# A minibinder for ketosteroid isomerase

The target was ketosteroid isomerase from Larkinella: MDRHVDYLKLLHRAYEAFNARDIDSVLALMHPDVAWPNGWEGGYVQGHDAVRDYWTRQWQQLDPRVTPVSFHLRPGGEIEVDVHQFVKDREGNVVADSHVKHIYTLENGKIRTMVIE

The starting binder was: SPEFSLAQLQFMQIWLLVRKKKFKKQARDYQKEGYSAEEAKAIVRKTEEFKKYARIKAKVERQLKLHQ

Predicted starting complex, target first:
Amino acid sequence: MDRHVDYLKLLHRAYEAFNARDIDSVLALMHPDVAWPNGWEGGYVQGHDAVRDYWTRQWQQLDPRVTPVSFHLRPGGEIEVDVHQFVKDREGNVVADSHVKHIYTLENGKIRTMVIE
Amino acid sequence: SPEFSLAQLQFMQIWLLVRKKKFKKQARDYQKEGYSAEEAKAIVRKTEEFKKYARIKAKVERQLKLHQ
Repeated sequence: MDRHVDYLKLLHRAYEAFNARDIDSVLALMHPDVAWPNGWEGGYVQGHDAVRDYWTRQWQQLDPRVTPVSFHLRPGGEIEVDVHQFVKDREGNVVADSHVKHIYTLENGKIRTMVIE
Repeated sequence: SPEFSLAQLQFMQIWLLVRKKKFKKQARDYQKEGYSAEEAKAIVRKTEEFKKYARIKAKVERQLKLHQ
């Protein structure tokens, strides 16, 4: 099986659904035990319910748009995504316009972890 | 050694900036009710939301020093 093709389709769908605020579609691409970064307190939120709660609270205060620019498979099997993040507050002020790296692991064809580098 | 990477700390700083703007607005709302600027700030600083923000801000500042 061509693993790099599978992750490209999966992650493109994840970013598209996130930008559309289609939280159910993004969670469907995630492992039940997903670990996702917590921008409020640091560390990670765990599982679908916690991710949903975190993103719901995030979107009350921020308007993020995340665009994948390039994908690279690391030797250890992690997927590195160069991401343009464009974030406004609820008043329309730009609070971030930068590039960050999103580092993914997959398990059983689902997103297991994401780490911001 | 730091608990968070530099990228994680910068991500948290975005959230802290948004929270700071909200607290400034809350203080201005109190001033519209007749409180002085210093009284309005004091009221906001007693809220649980502000106390949590202050703890997170202090943690981020300490960990940024570990990255120099």

All structures and binding outcomes here were predicted by computer rather than measured.

## The first helix and the loop before it

The first mutant combined Q8→Y, L17→Q and R19→K in the binder's first helix. Q8 had hydrogen-bonded to target Y44, L17 had touched target V95, and R19 had lain against target W40, hydrogen-bonding to its backbone. This binder was predicted to engage the target less tightly than the start, which remained the working design. No reliable pose emerged, and the blame could not be divided.

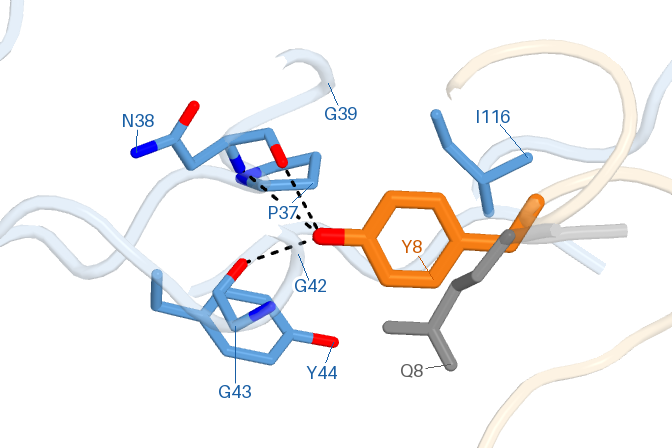
Q8→Y near target Y44, with the old side chain gray, the new one orange and target residues blue. Only one of the repeated predictions is pictured each time, with dashes for its possible hydrogen bonds; the text counts only contacts that most of the models share.

Next came A7→L, F11→H and M12→Q in the same helix. A7 had met target I116 and E117, F11 target G39 and I116, and M12 target G39, E41 and G42. With these included, the binder was expected to fall far short of the working design. Its placement was uncertain; crowding at position 7 and lost nonpolar packing were both possible causes.

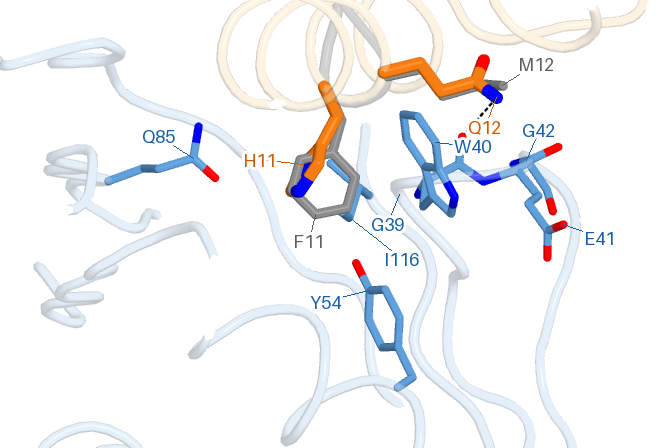
M12→Q and F11→H near target G39, E41, G42 and I116.

Another mutant joined M12→V with W15→Y and K22→L. Beside M12's patch, W15 had nestled among target G39, W40, Y54, Q58 and L62, while K22 had grazed target Q61. The prediction was a loss of affinity. No dependable structure resulted, though the smaller side chains at 12 and 15 may have left gaps.

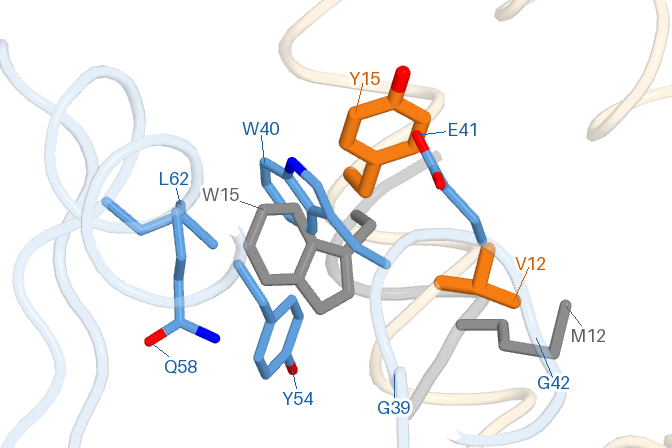
W15→Y and M12→V near target G39, W40, Y54 and L62.

K21→W replaced a first-helix lysine that had formed a salt bridge with target D89. When binding was modelled, the mutant bound less strongly than the working design. It could not be placed with confidence, but a bulky ring was plausibly a poor partner for the carboxylate.

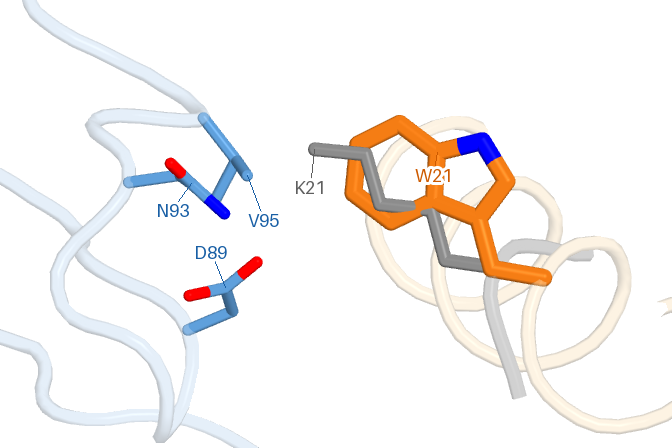
K21→W near target D89, N93 and V95.

S5→F changed a residue in the preceding loop that had only brushed target I116. With it in place, predicted engagement was far worse. The pose was unresolved, and so faint a contact did not explain the drop, although the ring may have lacked room.

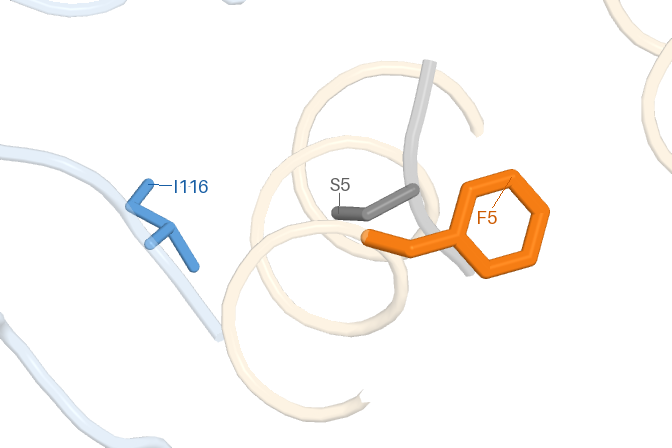
S5→F near target I116, laid onto the earlier design's pose.

F4→Y was paired with R19→M. In the loop, F4 had rested on target G42, while R19 had held target W40. Swapping in the pair gave a stronger predicted binder, which became the working design. Y4 still met target G42, and M19 kept the packing on target W40 without the hydrogen bond. Binder S5 gained a hydrogen bond to the backbone of target I116, and binder I56 reached target W40. Methionine's flexible, nonpolar chain may have suited the indole, but this comparison could not separate the replacements.

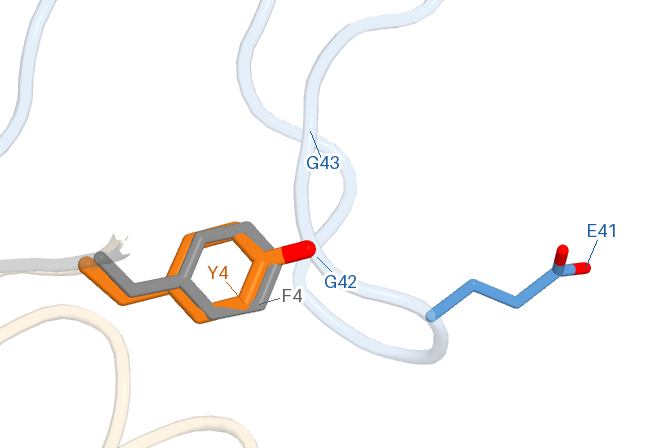
F4→Y near target E41, G42 and G43.

## The third helix against the target's W40 loop

I56→D altered a third-helix residue that had leaned on target W40 and E41. The binder bearing it was predicted to hold the target less tightly than the working design. D56 scarcely reached either residue, although binder K59 gained a hydrogen bond to the backbone of target E41. Aspartate probably sacrificed nonpolar contact while bringing negative charge toward a glutamate.

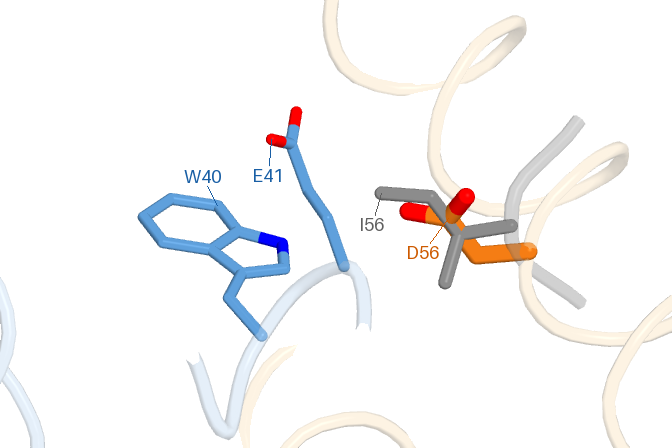
I56→D near target W40 and E41.

I56→Y replaced the same isoleucine beside target W40 and E41. With tyrosine included, the binder was expected to underperform the working design by a wide margin. No trustworthy pose was found. Taken with aspartate, this suggested a site suited to a nonpolar side chain of moderate size, and I56 stayed.

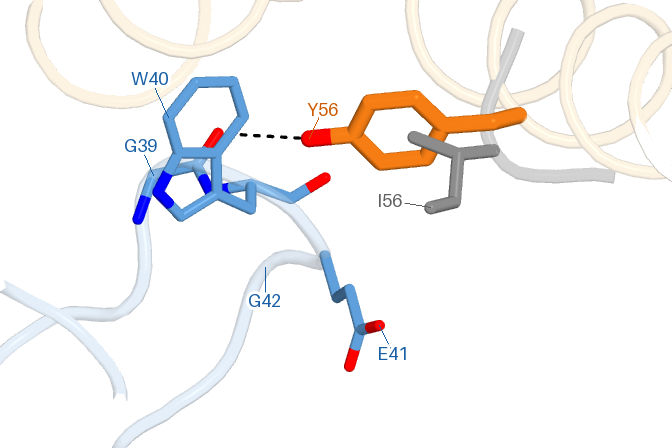
I56→Y near target G39, W40, E41 and G42.

## The binder face spanning target G42 and L62

Y4→F removed the hydroxyl from the ring lying on target G42. The result was a predicted gain in affinity, and this became the working design. F4 kept that contact, while binder F11, M12 and I14 picked up target L62, G39 and A96, respectively. The ring alone seemed sufficient for covering glycine. This design differed from the start only by R19→M, so the methionine could now be credited with a benefit.

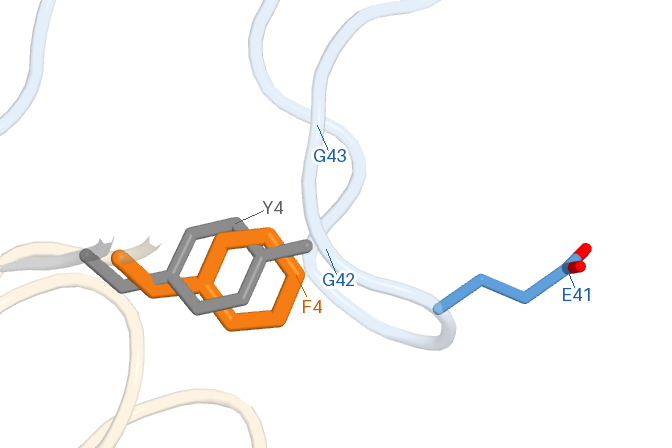
Y4→F near target E41, G42 and G43.

V18→A trimmed a first-helix residue that had touched target Q61, L62, D89 and V95. Assessed computationally, the mutant bound more strongly than the working design and took its place. A18 retained only target L62, but binder F11, I14 and W15 gained target I116, V87 and Q61, respectively, while S5 lost its hydrogen bond. Alanine favors helices, and its small size may have let its neighbors settle better.

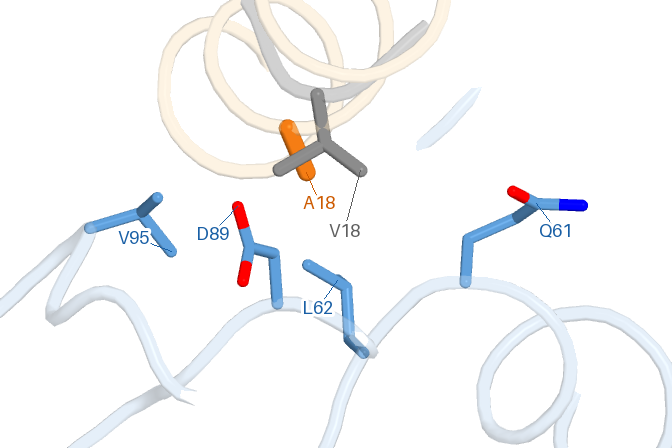
V18→A near target Q61, L62, D89 and V95.

F4→Y was then combined with F11→Q. F4 had covered target G42, and F11 target G39 and I116. With both in place, the target was predicted to be engaged about as well as by the working design, and neither was kept. Y4 stayed on target G42, while Q11 touched target I116 and hydrogen-bonded to target Q85. That bond may have compensated for the missing ring.

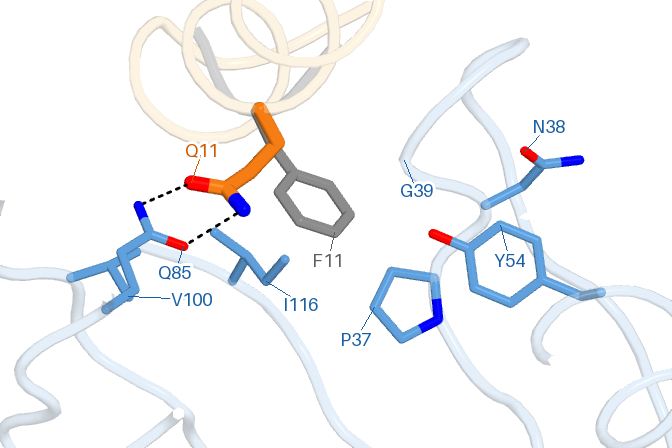
F11→Q near target G39, Q85 and I116.

M12→L changed the side chain lying along target G39, E41 and G42. Swapping in leucine left a far weaker predicted binder, with no credible pose. This glycine-rich stretch may have needed a slender, flexible, nonpolar partner. The earlier glutamine and valine mutants fitted that reading, though both carried other replacements.

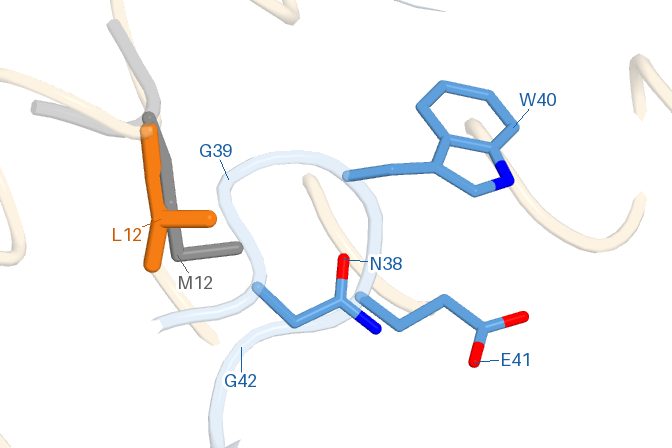
M12→L near target G39, W40, E41 and G42.

Q8→A shortened a residue that by then only skimmed target Y44. The binder bearing it engaged the target less tightly in the prediction, so Q8 stayed. A8 made marginal contact with target I116. Binder F11 traded target I116 for Q58 and L62, and binder K21 lost target N93 and V95. Glutamine may have helped position the helix despite its slight direct contact.

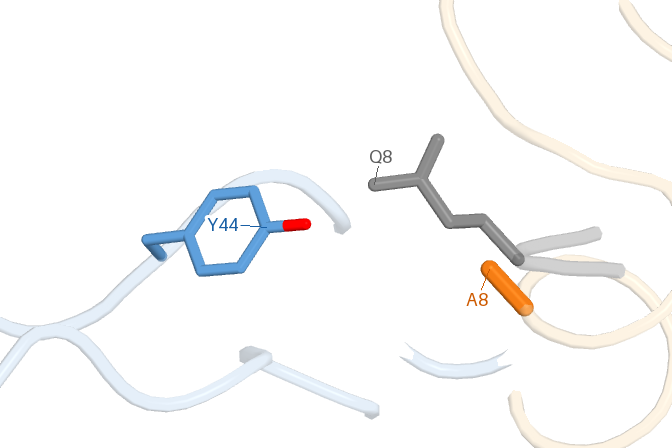
Q8→A near target Y44.

## The target's strands and the surface around W40

F11→Q, I14→V and K21→N came together in the first helix. F11 had contacted target G39 and I116, I14 target V87 and A96, and K21 target N93 and V95. With all three included, the binder was expected to outbind the working design, and it was carried forward. Q11 hydrogen-bonded to target Q85, V14 added target V95, and N21 hydrogen-bonded to target D89. Binder R28 also formed a salt bridge with target E91. Polar partners flanking a compact nonpolar residue plausibly suited these strands, but no single replacement could claim the gain.

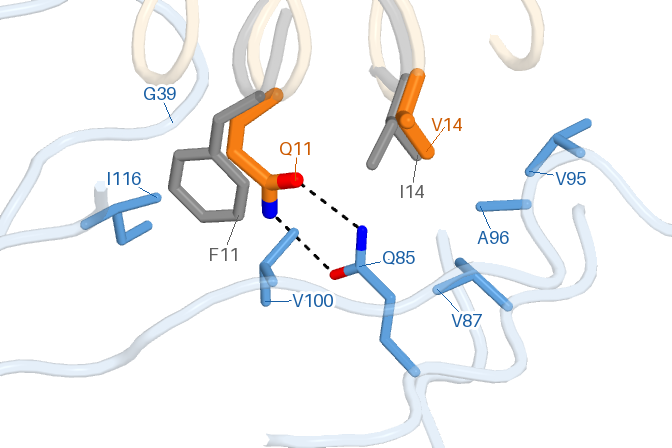
I14→V and F11→Q near target Q85, V87, V95 and A96.

The next mutant carried F4→H, W15→M and I56→E. F4 had touched target G42 and I56 target W40, while W15 had spanned target G39, W40 and the helix from Y54 to L62. Predicted affinity fell relative to the working design. H4 kept its contact, but M15 lost target G39, Y54 and R57, and E56 sat near the like-charged target E41. An underfilled pocket and charge repulsion could each have contributed.

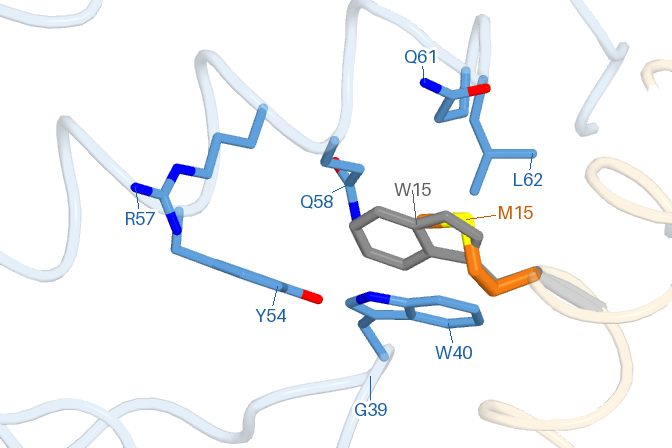
W15→M near target W40, Y54, R57, Q58 and L62.

F4→Y was also tried alone, again changing the ring over target G42. When binding was computed, the mutant bound about as strongly as the working design, which was retained. Y4 kept the contact, and binder K59 gained a hydrogen bond to the backbone of target E41. The hydroxyl, neutral here and unfavorable earlier, apparently offered nothing useful.

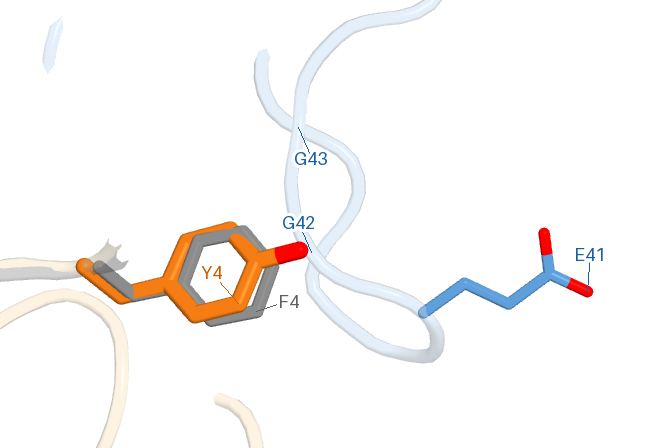
F4→Y near target E41, G42 and G43.

## What the target's surface asked of a binder

The best design carried F11→Q, I14→V, V18→A, R19→M and K21→N, and was predicted to bind far better than the start: SPEFSLAQLQQMQVWLLAMKNKFKKQARDYQKEGYSAEEAKAIVRKTEEFKKYARIKAKVERQLKLHQ

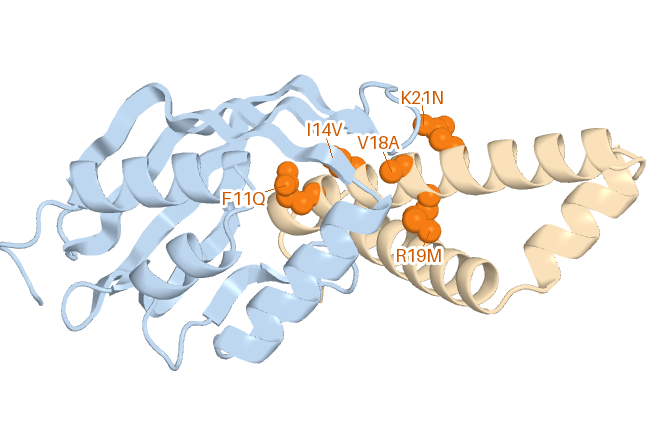
The whole final complex, with the target pale blue, the binder pale orange and side chains differing from the start as orange spheres.

The predictions favored a nonpolar center, with binder W15 between the target's W40 loop and neighboring helix, M12 along target W40 to G42, and M19 and I56 against target W40. They preferred a small alanine at binder position 18 and glutamine at 8, and phenylalanine sufficed at 4. Across the target's strands they favored, as a set, V14 on the nonpolar patch and the amides Q11 and N21 facing target Q85 and D89.

They disfavored large aromatic rings at binder positions 5, 21 and 56, a branched side chain at 12, and negative charge at 56 near target E41. Both mutants that shrank binder W15 also fared worse, though each carried other replacements.